# Side-chain swaps in a nanobody against a CopC family protein

The target is a copper resistance CopC family protein from Solirubrobacterales.

Target sequence: MRSASARASLPAARGTAAALAVLGTLALGVATADAHTEVSSTSPRAGGTASTSVQTVKVTFTGQVKSGTIVVTRGGTTVSRGRGGLDQTNVKRIKVGLRSGLKAGRYTARWTAVAADGHHQSGSFTFRLKKR

Starting nanobody, numbered sequentially along the chain: QVQLQESGGGSVQAGGSLKLSCAASGRTIINYDIGWFRQAPGQDREFVATIEDNGDTDYADSVKGRFTISRDNAKNTGYLQMNSLKPEDTAVYYCAAERASSWGQELPDLYWGQGTQVTVSS

Computed backbone of the complex, before any changes:
Amino acid sequence: MRSASARASLPAARGTAAALAVLGTLALGVATADAHTEVSSTSPRAGGTASTSVQTVKVTFTGQVKSGTIVVTRGGTTVSRGRGGLDQTNVKRIKVGLRSGLKAGRYTARWTAVAADGHHQSGSFTFRLKKR
Amino acid sequence: QVQLQESGGGSVQAGGSLKLSCAASGRTIINYDIGWFRQAPGQDREFVATIEDNGDTDYADSVKGRFTISRDNAKNTGYLQMNSLKPEDTAVYYCAAERASSWGQELPDLYWGQGTQVTVSS
């Protein structure tokens, strides 16, 4: 009789359901026909908490981008200054400055990007600010 | 004002190593992101690597695994260690510094060095 070999079937899921849901929310926000360049990270982290002293919101992609924008709002009020743009020291990243005097609460960042191959993407994520 | 000066360039054979330095003066760069770019003759300037003020790093795919960016804030200096060099790495290498936060800035806060030549012969 032949013996069947069992394959390891252990899923590597740890807190990933929540983290994947946050990253999945970012991916859903970019529902473009060409997902060539994906978001690899954000600062503040999507779904995370940072200080009201934060001065910059950043979106970092897996590949090079040519341009992009970020608008940050709290309760419908824009708190970003201008439209942002490409990080001048990292072609995989876009960033935008925030105004001073930010209040504690939940914020939404909405972004657009043009990948190196010319394809357009967009998405959004949320984060919370709290006083130090 | 920040002034940036690259050093450590030169000629090496393929497979060799060089370490570039980006010395800053005029202001501490502790709150700046530092980037390295390169430009070969007839080509556009190309991103190589960046290190953020918090120490996070990122690299162009073409140099990942071969190049390592670092910084020493006490020496006000950024570094690019370049290993396993190839002829296609031949270029003028530029460092750049941009304030990690642009909040409240009305003046440009992006600085470039003058460049250092790296030549890799086969």

Every structure and every effect on binding described here comes from computation rather than measurement.

## Tryptophan in place of Glu98

The binder's Glu98, in CDR3, forms a salt bridge with target Lys95 and lies near the like-charged Asp87. It also rests against target Gln88 and hydrogen-bonds to its backbone.

The swap is predicted to be very harmful, and no reliable complex emerges. Tryptophan cannot keep the salt bridge and may be too bulky, so the starting design is kept.

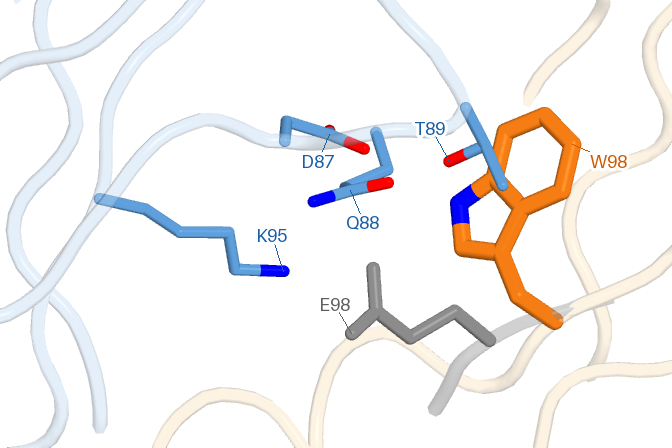
Tryptophan (orange) in place of Glu98 (gray), with target Asp87, Gln88, Thr89 and Lys95 in blue. The close-ups each come from a single predicted structure, whose polar contacts are dashed; the text counts only contacts that most of the models share.

## Tyrosines in place of Glu52 and Glu98, glutamine in place of Trp103

In the binder, Glu52 of CDR2 pairs with target Lys58 and Arg93, and Glu98 with target Lys95. Trp103 of CDR3 only grazes target Gln55, Arg81 and Gly97.

Together the swaps are predicted to be very harmful, leaving the binding mode uncertain. Removing two acids that face positive charges is a plausible cause, although the individual effects cannot be separated.

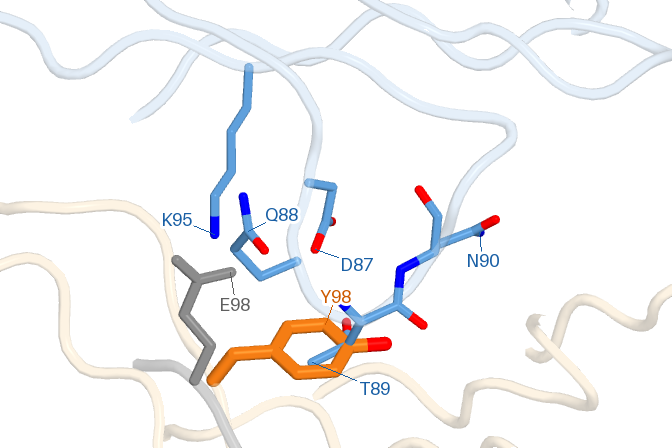
Tyrosine in place of Glu98, overlaid on the earlier design's pose, with target Asp87, Gln88, Thr89, Asn90 and Lys95.

## Leucine in place of Ser101

Ser101, in CDR3, sits against target Gln55 and hydrogen-bonds to it.

Leucine is predicted to be harmful here. The mutant cannot be placed with confidence, perhaps because a larger, nonpolar side chain suits this polar contact poorly.

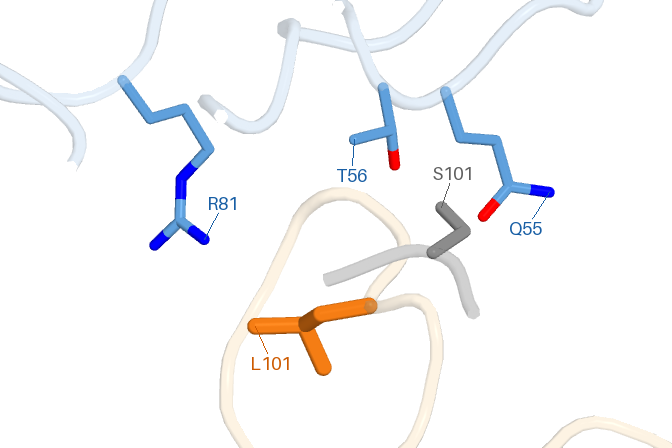
Leucine in place of Ser101, with target Gln55, Thr56 and Arg81.

## Glutamine in place of Glu52

The binder's Glu52 lies against target Arg93 and forms salt bridges with both it and Lys58. Glutamine has nearly the same shape but no charge.

This swap is predicted to be harmful, and it yields no dependable pose. Because size hardly changes, the result suggests that the negative charge itself matters.

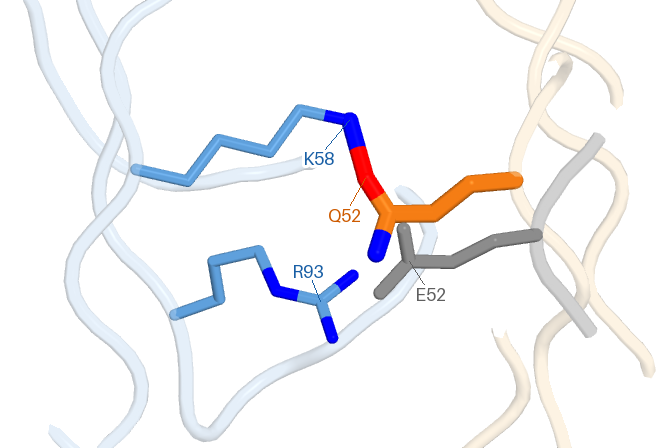
Glutamine in place of Glu52, with target Lys58 and Arg93.

## Tyrosine in place of Asp33

Asp33, in CDR1, touches target Thr89 and sits close to another acid, target Asp87.

The prediction is that tyrosine is very harmful, with no convincing arrangement of the two proteins. Any relief of repulsion is probably outweighed by crowding, or by losing an acid near the target's basic residues. The starting nanobody remains the best design so far.

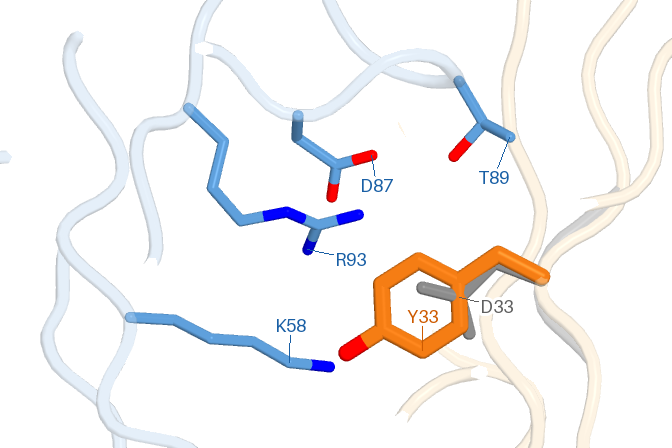
Tyrosine in place of Asp33, overlaid on the earlier design's pose, with target Lys58, Asp87, Thr89 and Arg93.

## Valine in place of Ala96, leucine in place of Ala100

Both alanines belong to CDR3. Ala96 scarcely reaches target Thr89, while Ala100 hydrogen-bonds through its backbone to target Thr56.

The pair is predicted to be very helpful, and this mutant becomes the best design so far. The binder's Val96 now presses on target Thr89, and its Leu100 trades the backbone bond for packing against target Lys95 and Val96.

The pose also shifts. Binder Phe37 reaches target Val91, and the backbone of binder Ser102 bonds to target Arg81. Binder Ser101 leaves target Gln55, and binder Asp58 stops packing against target Asn90. The larger hydrophobic side chains probably fill space that alanine leaves empty, but neither swap can be credited alone.

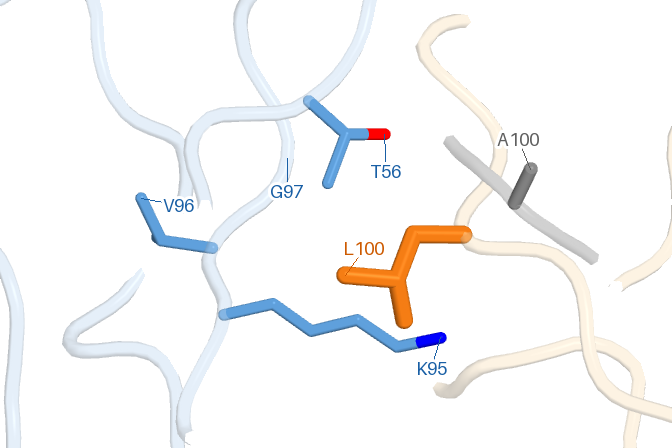
Leucine in place of Ala100, with the old binder overlaid on the new pose beside target Thr56, Lys95, Val96 and Gly97.

## Asparagine in place of Ser102

Ser102, in CDR3, makes a backbone hydrogen bond to target Arg81.

The swap is predicted to be harmless but brings no gain, and it is not kept. Asparagine only brushes Arg81, which suggests that the bond contributes little.

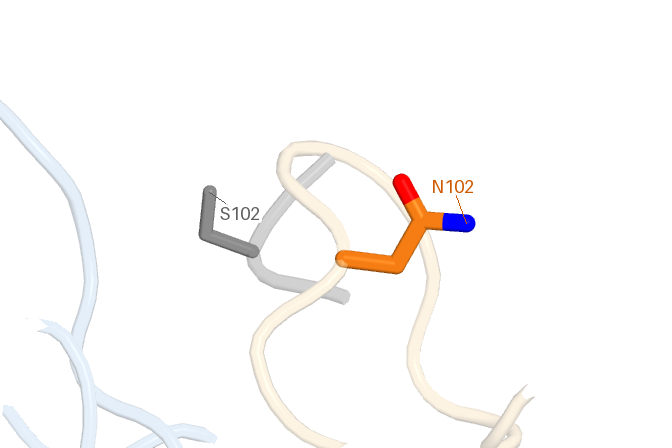
Asparagine in place of Ser102, with the old binder overlaid on the new pose and no target residue near enough to draw.

## Serine in place of Thr50

Thr50, in CDR2, lies against target Thr89 and Asn90, hydrogen-bonding to both the side chain and the backbone of Thr89.

Serine is predicted to be helpful and is carried forward. The pose moves, and Ser50 now touches and hydrogen-bonds to target Asn90. Dropping the methyl group while keeping the hydroxyl may let this target loop settle more comfortably, even without the bonds to Thr89.

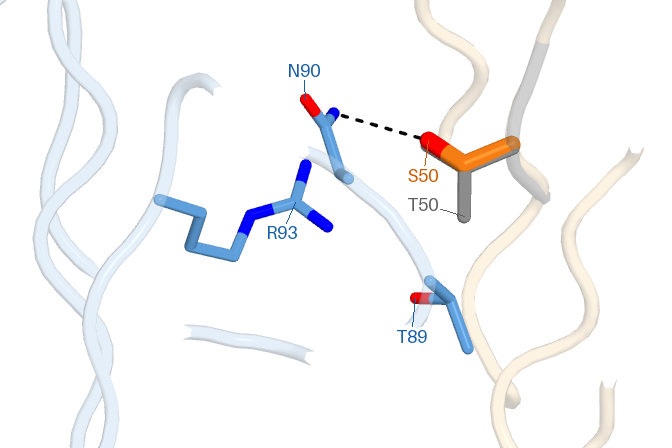
Serine in place of Thr50, with the old binder overlaid on the new pose beside target Thr89, Asn90 and Arg93.

## Histidine in place of Ser50, leucine in place of Asp53, arginine in place of Ser101

Binder Ser50 bonds to target Asn90. Asp53 of CDR2 has only a glancing contact with target Lys58, as Ser101 of CDR3 has with target Arg81.

This combination is predicted to be very harmful and is dropped. His50 hydrogen-bonds to target Thr89 and Arg93, but Leu53 and Arg101 find no lasting partner. Binder Glu52 and Glu98 lose their packing against target Arg93 and Lys95, respectively. Disturbing those neighbors may cost more than the new bonds supply.

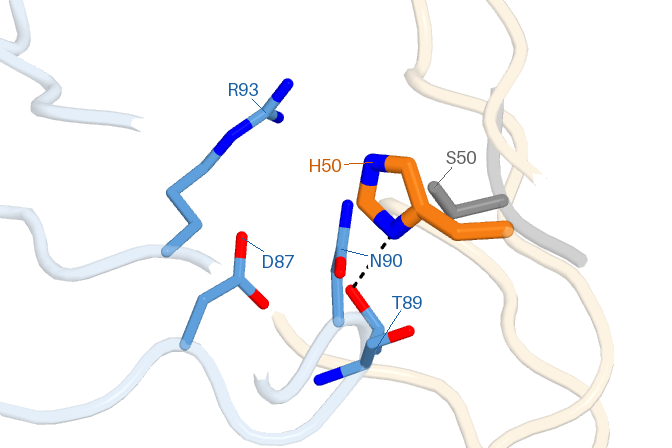
Histidine in place of Ser50, with target Asp87, Thr89, Asn90 and Arg93.

## Threonine in place of Asn31

Asn31, in CDR1, makes no consistent contact with the target.

The effect is predicted to be neutral, so asparagine stays. Threonine does not engage the target either, which likely explains the tolerance.

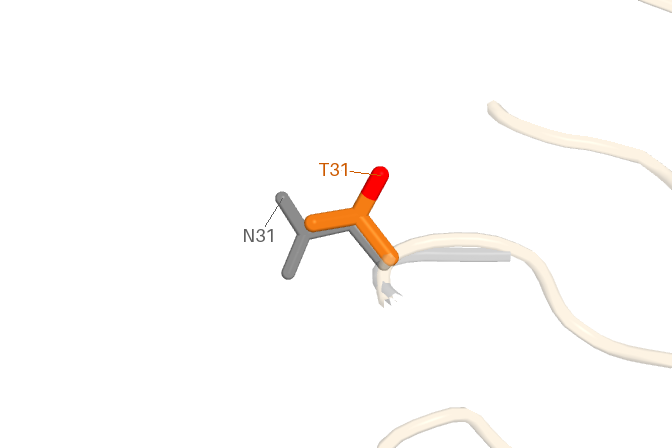
Threonine in place of Asn31, with no target residue near enough to draw.

## Serine in place of Thr28, asparagine in place of Ser102

Thr28 of CDR1 has no stable target partner. Binder Ser102 now skims target Gln55, Arg81, Leu98 and Ser100.

These swaps are predicted to be harmless, without benefit, and neither is adopted. Ser28 remains unengaged and Asn102 just reaches target Arg81, so little seems to change at the interface.

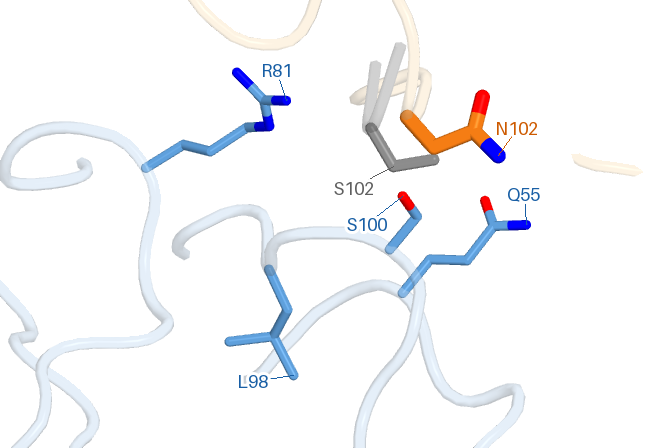
Asparagine in place of Ser102, with target Gln55, Arg81, Leu98 and Ser100.

## Serines in place of Thr28 and Ile30

Neither of these CDR1 residues keeps in contact with the target.

The double swap is predicted to be neutral, leaving the best design so far unchanged. The serines also lack steady contacts, so this stretch probably lies outside the binding surface.

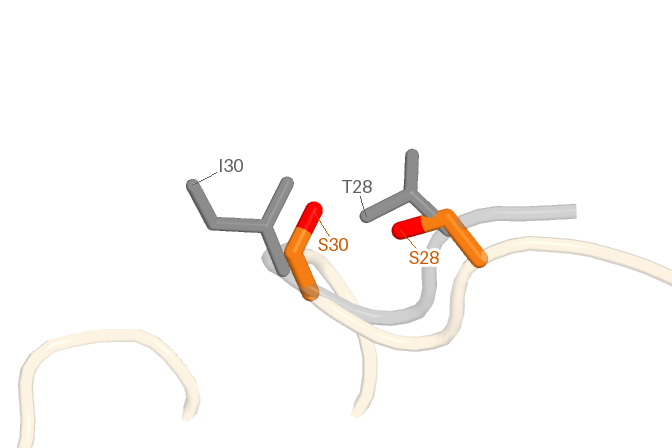
Serines in place of Thr28 and Ile30, with no target residue near enough to draw.

## Leucine in place of Ile34

Ile34, in CDR1, makes marginal contact with target Thr89.

Leucine is predicted to be harmless but no improvement, and it is set aside. Its contact is equally faint. A salt bridge appears between binder Asp53 and target Lys58, and the contacts do not explain why it brings no gain.

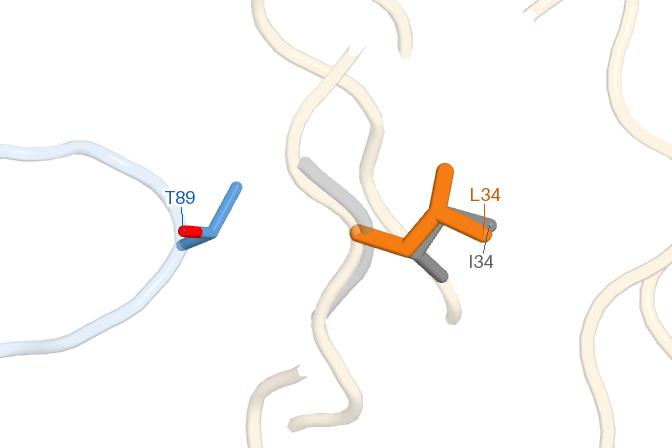
Leucine in place of Ile34, with target Thr89.

## Serine in place of Ile30, aspartate in place of Glu52, asparagine in place of Ser102

Binder Glu52 lies against target Lys58 and Arg93 and forms salt bridges with both. Binder Ile30 has no regular partner, and Ser102 lightly touches target Arg81 and its surroundings.

The three swaps are predicted to be helpful together, and all are carried forward. Asp52 pairs with target Lys58 alone, binder Asp53 joins it there, and the backbone of Asn102 bonds to target Arg81. The shorter acid may help gather negative charge around Lys58. The other two swaps appear in earlier neutral mutants, which fits this reading, but aspartate is never tested alone.

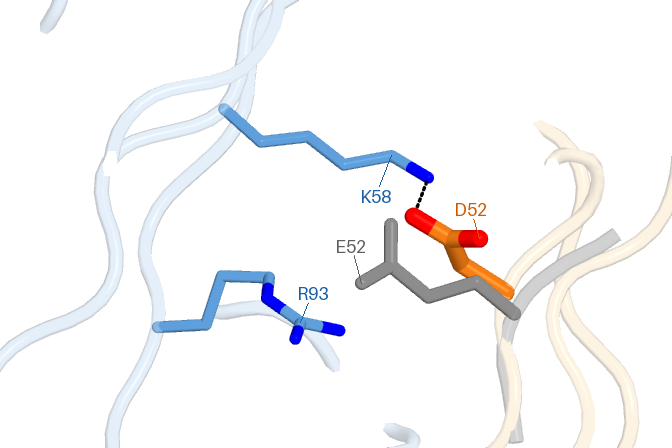
Aspartate in place of Glu52, with target Lys58 and Arg93.

## Arginine in place of Ser50, tryptophan in place of Asp52, aspartate in place of Glu98

Binder Ser50 bonds to target Asn90, Asp52 pairs with target Lys58, and Glu98 engages target Gln88 and Lys95.

This set is predicted to be very harmful, and it gives no trustworthy complex. Crowding at binder positions 50 and 52, a lost salt bridge and shorter reach at position 98 could all contribute.

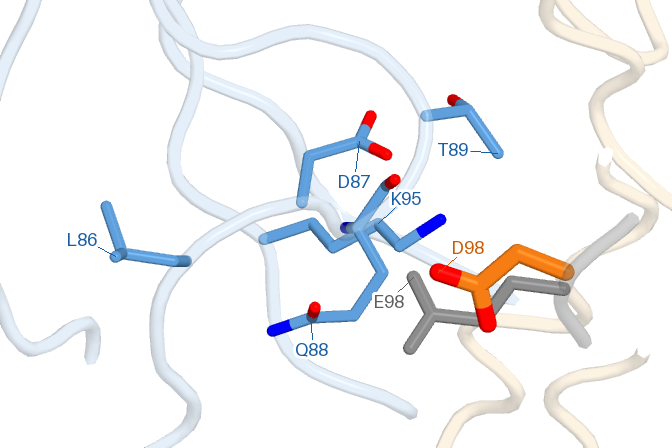
Aspartate in place of Glu98, overlaid on the earlier design's pose, with target Leu86, Asp87, Gln88, Thr89 and Lys95.

## The design with Ser30, Ser50, Asp52, Val96, Leu100 and Asn102

The best design overall carries these six swaps and is predicted to bind far better than the starting nanobody, with a confidently modelled interface.

Final sequence: QVQLQESGGGSVQAGGSLKLSCAASGRTISNYDIGWFRQAPGQDREFVASIDDNGDTDYADSVKGRFTISRDNAKNTGYLQMNSLKPEDTAVYYCVAERLSNWGQELPDLYWGQGTQVTVSS

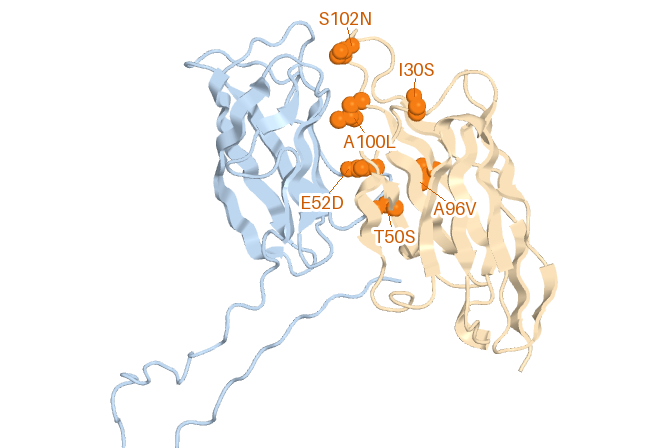
The final complex, with the target pale blue, the binder pale orange and the side chains that differ from the start as orange spheres.

## What this target wants from a binder

The predictions favor a binder that cradles the target loop from Gln88 to Lys92. Framework Phe37 and Phe47 supply aromatic surfaces for target Thr89 and Val91, while binder Leu110 meets target Gln88. Binder Asp58 bonds to target Asn90 and Lys92, and the backbone of Tyr59 also holds that lysine. These positions are never varied, so their roles rest on modelled contacts alone.

The predictions also favor acids facing target Lys58 and Lys95. In the final model, binder Asp33 bridges both lysines, Asp52 and Asp53 pair with Lys58, and Glu98 pairs with Lys95. Elsewhere in the binder, a small hydroxyl side chain suits position 50, and hydrophobic valine and leucine are favored jointly at 96 and 100. Positions 28, 30, 31, 34 and 102 tolerate the swaps tried.

The changes to avoid in the binder are aromatic rings in place of the acids at 33 and 98, despite nearby target Asp87, and loss of the charge at 52. Leucine at 101 is disfavored in the starting design. Bulk at 50 also looks risky, although it is tested only alongside other swaps.